The target is a phage gp6-like head-tail connector protein from Myxococcota, possibly a single domain of it: MSAVLQWKIENTTDATRGQPLAARVLARKVELEDALADCSPHERVQRTAIETALAAVYLLMTGDLAHPPDVIARALSDWLERNKHL

The starting design is a 91-residue minibinder: MDLLNHLKKKLEELLKDIEDIAKSSPEERKKKKKKVVKKMKEFHRDVIYMLAEMDGEEVDEEDVDEFSEIRSEGGAEALLALAEELKKRSQ

The two are predicted to dock like this:
């Protein structure tokens, strides 16, 4: 786990304690999206870690969440293009 | 071993399985899709445990099983949609 993701977890987790699993998943998605937006394009290792975690979370949220299958497919295609040499 | 590298490898395996389904006869697709849905459930379980580690809060195994089971078919459908999108891009 990257140090930045770990720091974000330690500073943002109280709002989701004791919530249903779906709410915890959504909160983590939002936190990962925020972390990616704050991450310098030059920190390639950190960006790759966040993007990989986001791809996994997007796939988990398919179906009745805010991310229908075609949106998820596009996000995964973008992830594959950026990370084909991991 | 980094958990993210583990998830990346599993995701790559799922994508390979989906590509194989796209090349298969209709009879073979039904069996292969069922196998991919099972693999998708296991992938979702790994993701849920990663998220639990991130927020430092434990999860109930029954909740993990239920949540991952409900979403396993949708995850497989998302990968099938990706395969179709990639086909369109190559035309």

The site is mostly helical. The target presents a nonpolar surface including Leu21, Val25, Ala53, Ala56, Leu59, Leu60, Ala73 and Trp79, along with the charged Arg24, Arg28 and Arg74, and the binder meets it with three helices. All structures and binding outcomes here come from computation, not from experiment. Each mutant is made from, and compared with, the best design so far, called the baseline.

What happens when F67R and G74A are made together in helix 3?

Predicted affinity falls, and the baseline stays. Binder Phe67 rests against target Leu21, Ala22, Val25 and Leu60, while binder Gly74 only grazes target Thr62. The mutant cannot be placed reliably. A charged arginine probably suits that nonpolar patch poorly, but the two mutations are not separated.

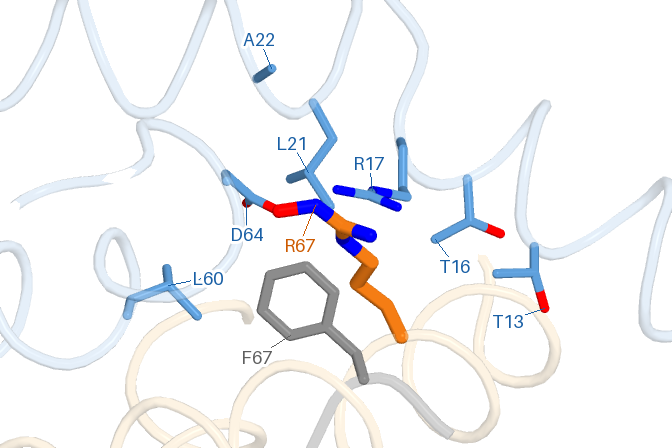
F67R, with the old side chain gray, the new one orange, and target residues including Leu21, Ala22 and Leu60 blue. The close-ups each come from a single predicted structure, whose polar contacts are dashed; some don't hold up in repeat predictions, and the text doesn't count them.

How does the design fare with M54I in helix 2 and R71A in helix 3?

It becomes a far poorer predicted binder, and both mutations are dropped. In the baseline, binder Met54 touches target Met1 and Ile9, and binder Arg71 lies against target Leu60. Both replacements shorten a flexible side chain and may fall short of these partners, though no dependable model of the complex emerges.

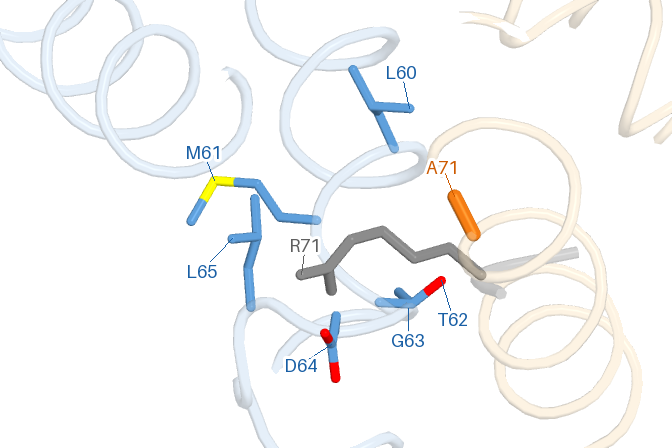
R71A beside the target stretch from Leu60 to Leu65.

What does I48V in helix 2 do?

It is predicted to destabilize the complex, so isoleucine stays. Binder Ile48 contacts both Leu21 and Leu60 of the target. Valine has one carbon fewer and may fill the space between them less well, although the mutant's placement is uncertain.

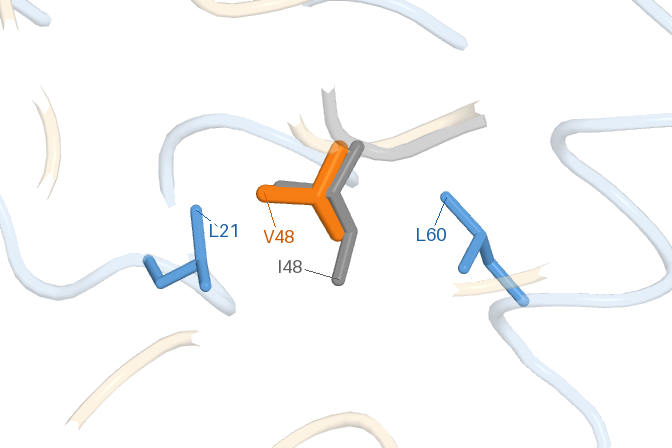
I48V with target Leu21 and Leu60.

How does L4I in helix 1 affect the design?

Predicted affinity rises, and this mutant becomes the baseline. Binder residue 4 keeps target Ala49 and trades target Ala53 for Thr52, while binder Leu15 loses target Leu80. Isoleucine branches closer to the backbone and may fit better in this setting, but the contacts do not clearly explain the gain.

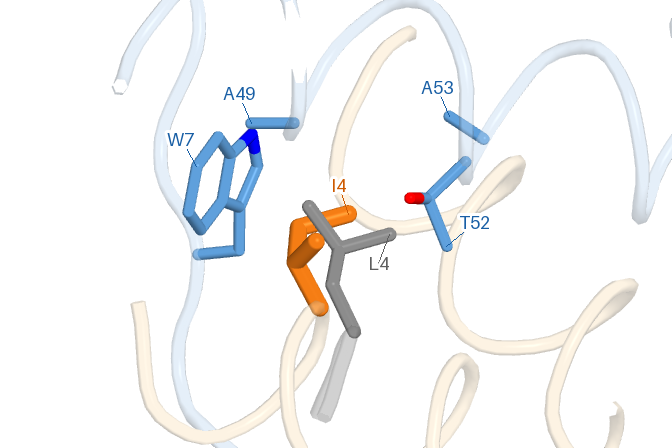
L4I with target Trp7, Ala49, Thr52 and Ala53.

What follows from L3S, one position earlier?

Predicted affinity is essentially unchanged, and the baseline keeps Leu3. Neither leucine nor serine makes a lasting contact with the target, which probably explains why so different a side chain is tolerated.

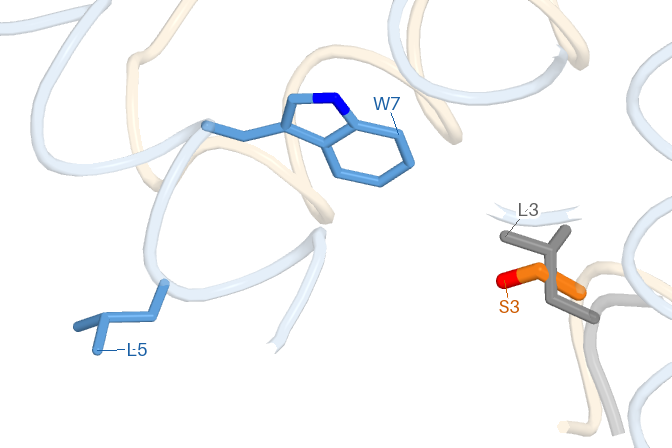
L3S with target Leu5 and Trp7.

What is the effect of K8V in helix 1?

The modelled interface deteriorates, and the mutation is set aside. Binder Lys8 lies against target Trp79, whereas valine finds no consistent partner. Lysine has a long hydrocarbon stem beneath its charge, and that reach seems more useful here than a short, wholly nonpolar side chain.

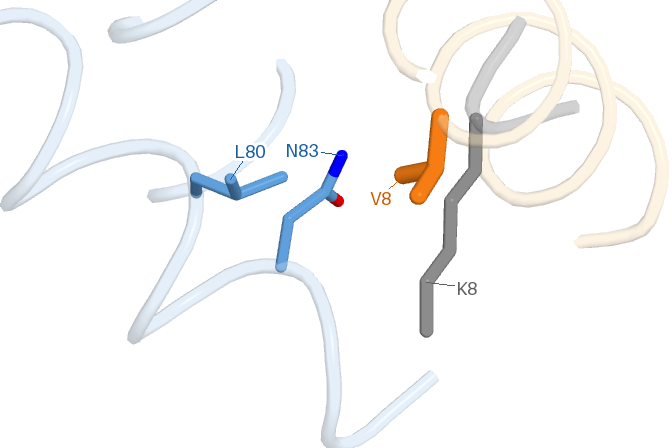
K8V with target Leu80 and Asn83, the old binder overlaid on the new pose.

How does M54F in helix 2 turn out?

The mutant is a poorer predicted binder and is not kept. In the current baseline, binder Met54 nestles among target Ile9, Arg28 and Leu32. No trustworthy arrangement is found with phenylalanine, whose rigid ring may be unable to adapt to these neighbours as methionine does.

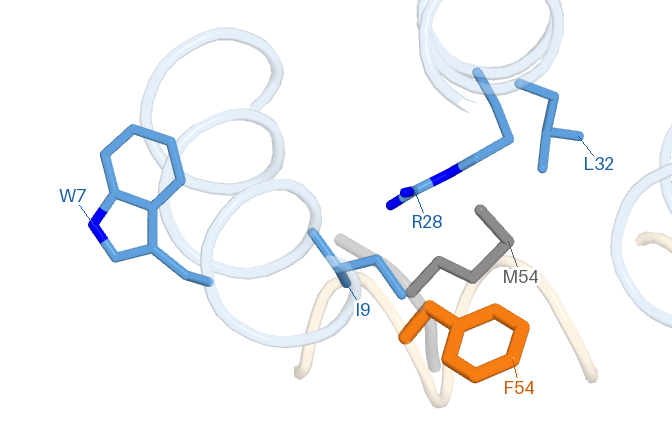
M54F with target Trp7, Ile9, Arg28 and Leu32.

And what does M54I do on its own?

Predicted affinity falls, so the binder keeps Met54 and its contacts with target Ile9, Arg28 and Leu32. The mutant's position is again unresolved. With both a ring and a branched chain disfavored, methionine's slender, flexible shape appears to matter. The larger loss when M54I is paired with R71A hints that R71A also has a cost, though the baselines differ.

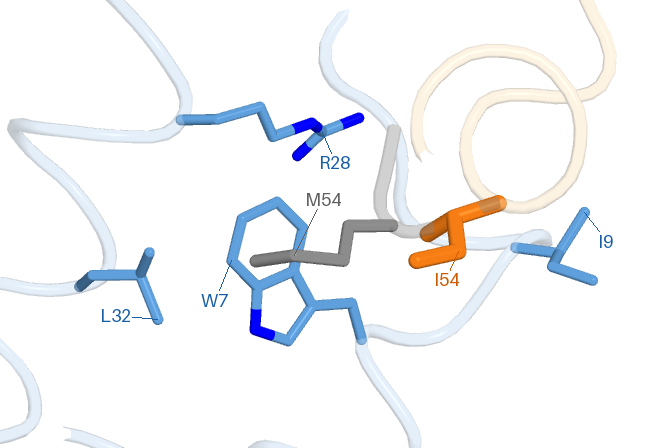
M54I with target Trp7, Ile9, Arg28 and Leu32.

What comes of combining H44L and M50S in helix 2?

The pair is predicted to destabilize the complex and is discarded. Binder His44 sits against target Leu59 and Leu60, and binder Met50 covers target Ala53. Serine may leave that alanine exposed, or leucine may fit worse than histidine's flat ring. With two mutations and no reliable structure, the cause stays open.

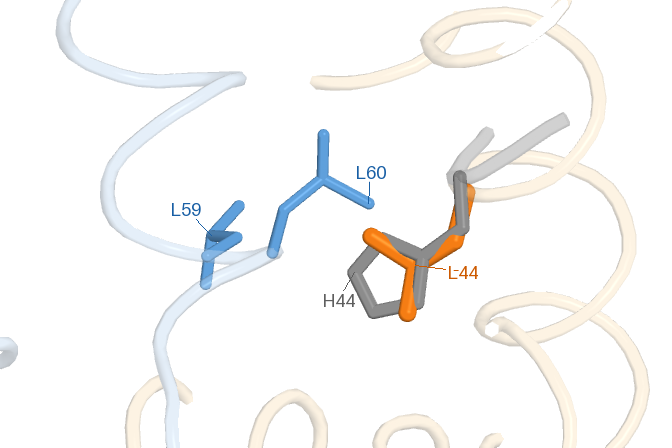
H44L with target Leu59 and Leu60.

How does the complex respond to A78I in helix 3?

The modelled interface holds about level, and the baseline keeps Ala78. Alanine touches target Pro69 and Ile72, whereas isoleucine meets target Leu59 and Thr62, and binder Arg71 picks up target Gly63. The larger side chain seems to exchange one set of contacts for another of similar worth.

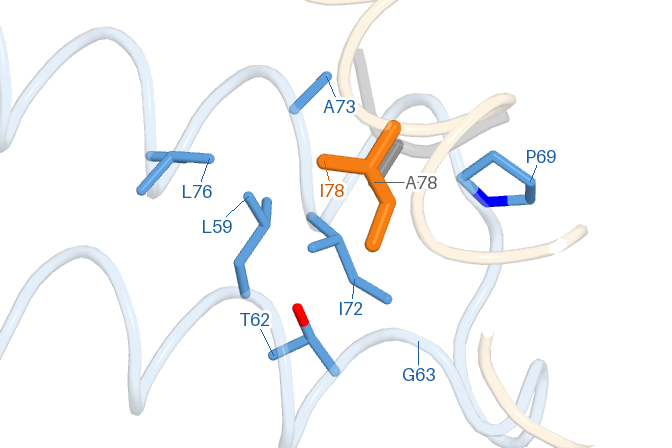
A78I with target residues including Leu59, Thr62, Pro69 and Ile72.

What does R71W in helix 3 bring?

Predicted affinity falls sharply, and arginine stays. Binder Arg71 now both leans on target Leu60 and forms a salt bridge with target Asp64. Tryptophan cannot supply that charge, and its bulk may be hard to accommodate by the target loop, though the mutant yields no credible bound structure to check.

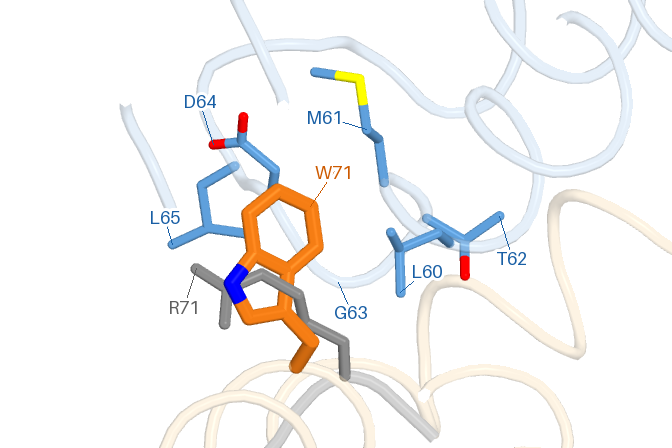
R71W with target residues including Leu60, Gly63 and Asp64.

What results from A52M and D55A, near the end of helix 2?

The modelled interface improves, and both mutations enter the baseline. Binder Ala52 only brushes target Arg24, but methionine lies against both Arg24 and Leu21 of the target. Binder residue 55 gives up its salt bridge to target Arg24 and, as alanine, touches target Arg28.

Nearby, binder Glu57 gains a salt bridge to target Arg28 and loses a backbone hydrogen bond to target Arg24. Binder Arg71 trades its salt bridge with target Asp64 for a hydrogen bond to the backbone of target Met61, and binder Leu15 regains target Leu80. Added nonpolar contact and rearranged charge pairing plausibly outweigh the losses, but neither mutation can be credited alone.

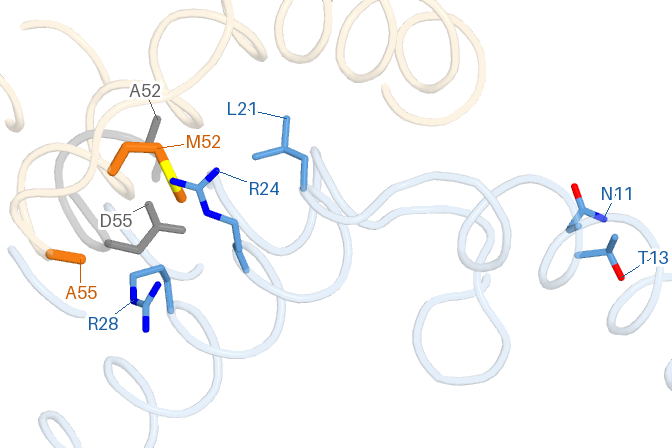
D55A and A52M with target residues including Leu21, Arg24 and Arg28.

What happens with V59L, in the loop after helix 2?

This is a poorer predicted binder, so valine remains. Binder Val59 contacts target Leu21, while leucine merely skims target Arg24, and binder Met54 loses target Leu32. The compact valine may help seat both the loop and the neighbouring helix end.

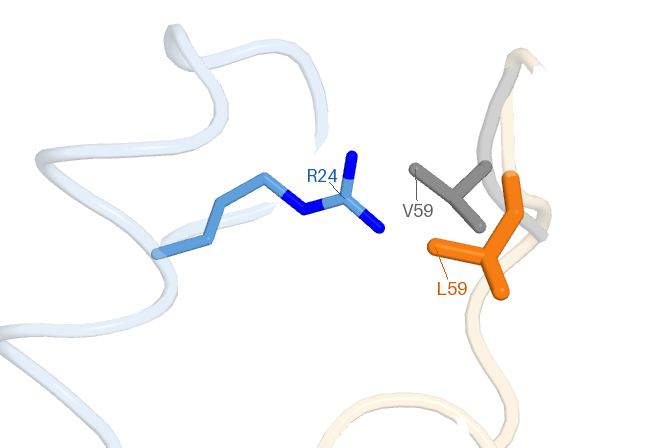
V59L with target Arg24, the old binder overlaid on the new pose.

How does F67V in helix 3 compare with the baseline?

Predicted affinity falls, and the mutation is dropped. Binder Phe67 spans target Leu21, Ala22, Val25 and Leu60, of which valine reaches only Leu21. Together with the earlier mutant carrying F67R, this suggests that the patch favors a side chain that is broad as well as nonpolar.

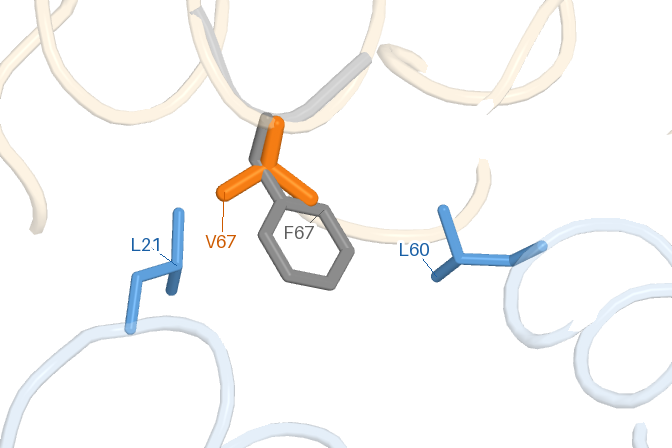
F67V with target Leu21 and Leu60, the old binder overlaid on the new pose.

What do I4L in helix 1 and L79I in helix 3 do together?

They are predicted to stabilize the complex, and both are carried forward. The restored binder Leu4 touches target Ala49 and Thr52, just as isoleucine does, while binder residue 79 loses target Leu59 and has no regular partner.

The binder also shifts. Its Leu11 gains target Ala55 and Leu59, and its Glu12 gains target Trp79, while its Ile48 and Phe67 leave target Leu60 and its Ala78 leaves target Thr62. Closer engagement of helix 1 may explain the gain. Since I4L reverses an earlier favorable mutation, L79I is a tempting explanation, but it is never tested alone.

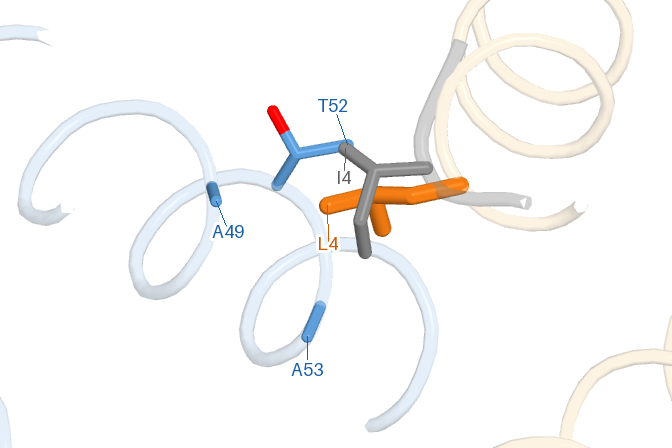
I4L with target Ala49, Thr52 and Ala53.

What is the outcome of L82H in helix 3?

The modelled interface deteriorates greatly, and leucine stays. Binder Leu82 fits against target Thr62, Ile72 and Ala73, whereas histidine holds no persistent contact. Binder Glu12 and Leu15 lose target Trp79, and binder Val59 loses target Leu21. Binder Phe67 and Arg71 gain target Leu60 and Gly63, respectively, without making up the loss. A polar ring probably suits this largely nonpolar spot poorly.

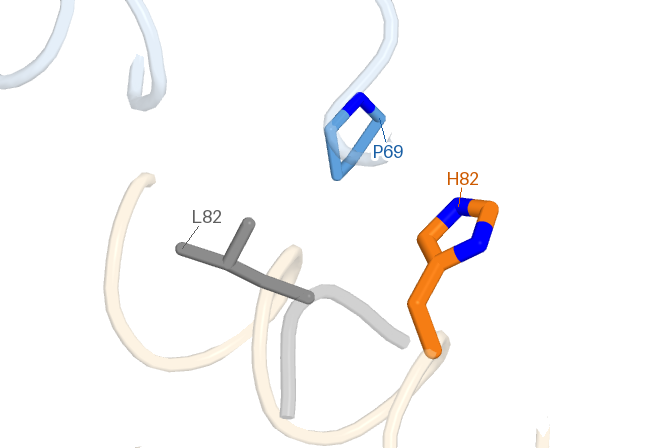
L82H with target Pro69, the old binder overlaid on the new pose.

What does M1S, at the binder's amino terminus, change?

The mutant is a better predicted binder and becomes the baseline. Neither methionine nor the small, polar serine engages the target consistently, so the contacts do not explain this result.

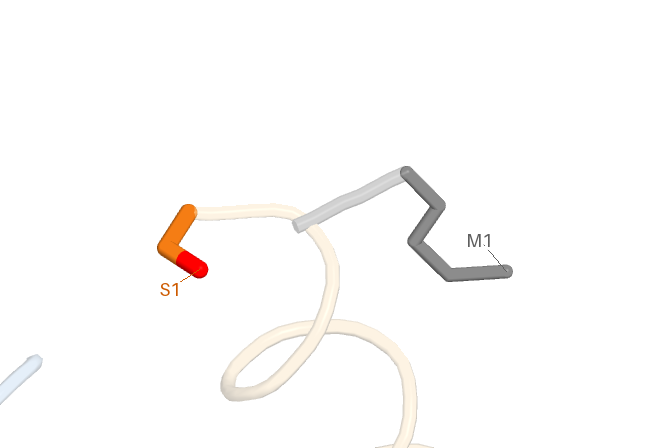
M1S, the old binder overlaid on the new pose, with no target residue close enough to draw.

How does L15W in helix 1 play out?

Predicted affinity falls steeply, and the mutation is not kept. Binder Leu15 contacts target Leu76, Trp79 and Leu80, of which tryptophan retains only Leu80. Binder Lys8 loses target Thr52, and binder Glu85 and Leu86 lose target Ala73. In return, binder Val47 and Ile48 gain target Leu60, and binder Met54 forms a backbone hydrogen bond with target Ile9. Such scattered changes suggest that the large ring disturbs the seating of all three helices.

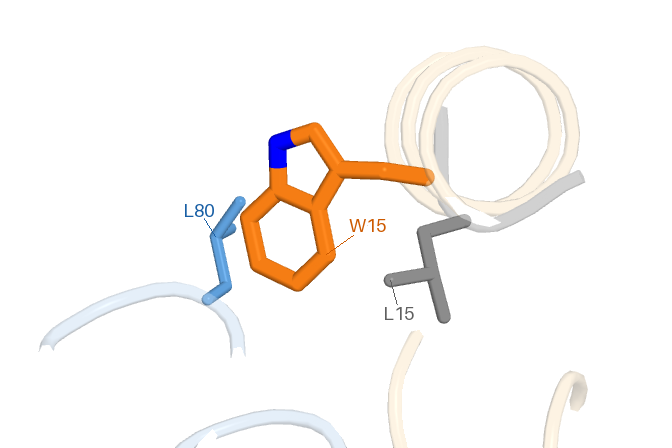
L15W with target Leu80, the old binder overlaid on the new pose.

The best design overall, a far better predicted binder than the start, carries M1S, A52M, D55A and L79I, with position 4 back at leucine: SDLLNHLKKKLEELLKDIEDIAKSSPEERKKKKKKVVKKMKEFHRDVIYMLMEMAGEEVDEEDVDEFSEIRSEGGAEAILALAEELKKRSQ

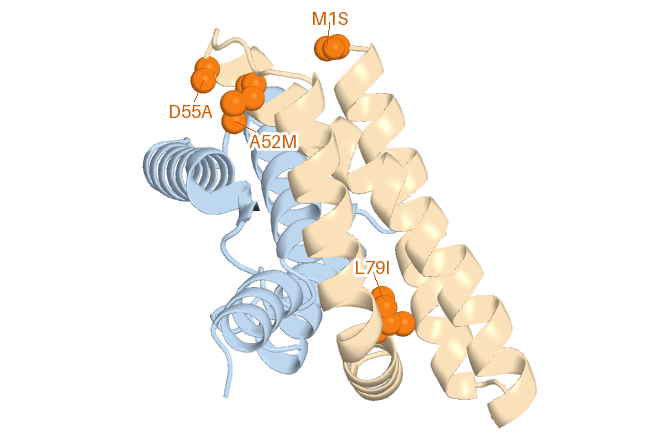
The final complex, with the target pale blue, the binder pale orange, and side chains that differ from the start as orange spheres.

For this target, the predictions favor a broad nonpolar face with closely matched side-chain shapes. On binder helix 1, that means a long Lys8 reaching target Trp79 and a moderately sized Leu15 against target Leu76, Trp79 and Leu80. On helix 2, they favor Ile48 beside target Leu21 and a flexible Met54 beside target Leu32, followed by a compact Val59 in the binder loop. On helix 3, they favor the aromatic Phe67 over target Leu21, Ala22, Val25 and Leu60, and the aliphatic Leu82 against target Ile72 and Ala73. Binder Arg71, next to target Leu60, also appears worth keeping.

Around target Arg24 and Arg28, the preferred arrangement pairs binder Met52 with Ala55, while binder Glu57 supplies the salt bridges. Binder Leu11, Phe43, Val47 and Leu51 also form part of the modelled interface but are untested, and binder His44 and Met50 are tested only together. Binder positions 3 and 78 tolerate the replacements tried, and the choice between leucine and isoleucine at position 4 may depend on context.

The predictions disfavor shortening binder residues 8, 48 or 67 to valine, replacing Met54 with a ring or a branched chain, and lengthening Val59 to leucine. Among single mutations, they count most heavily against tryptophan at binder position 15 or 71 and histidine at position 82.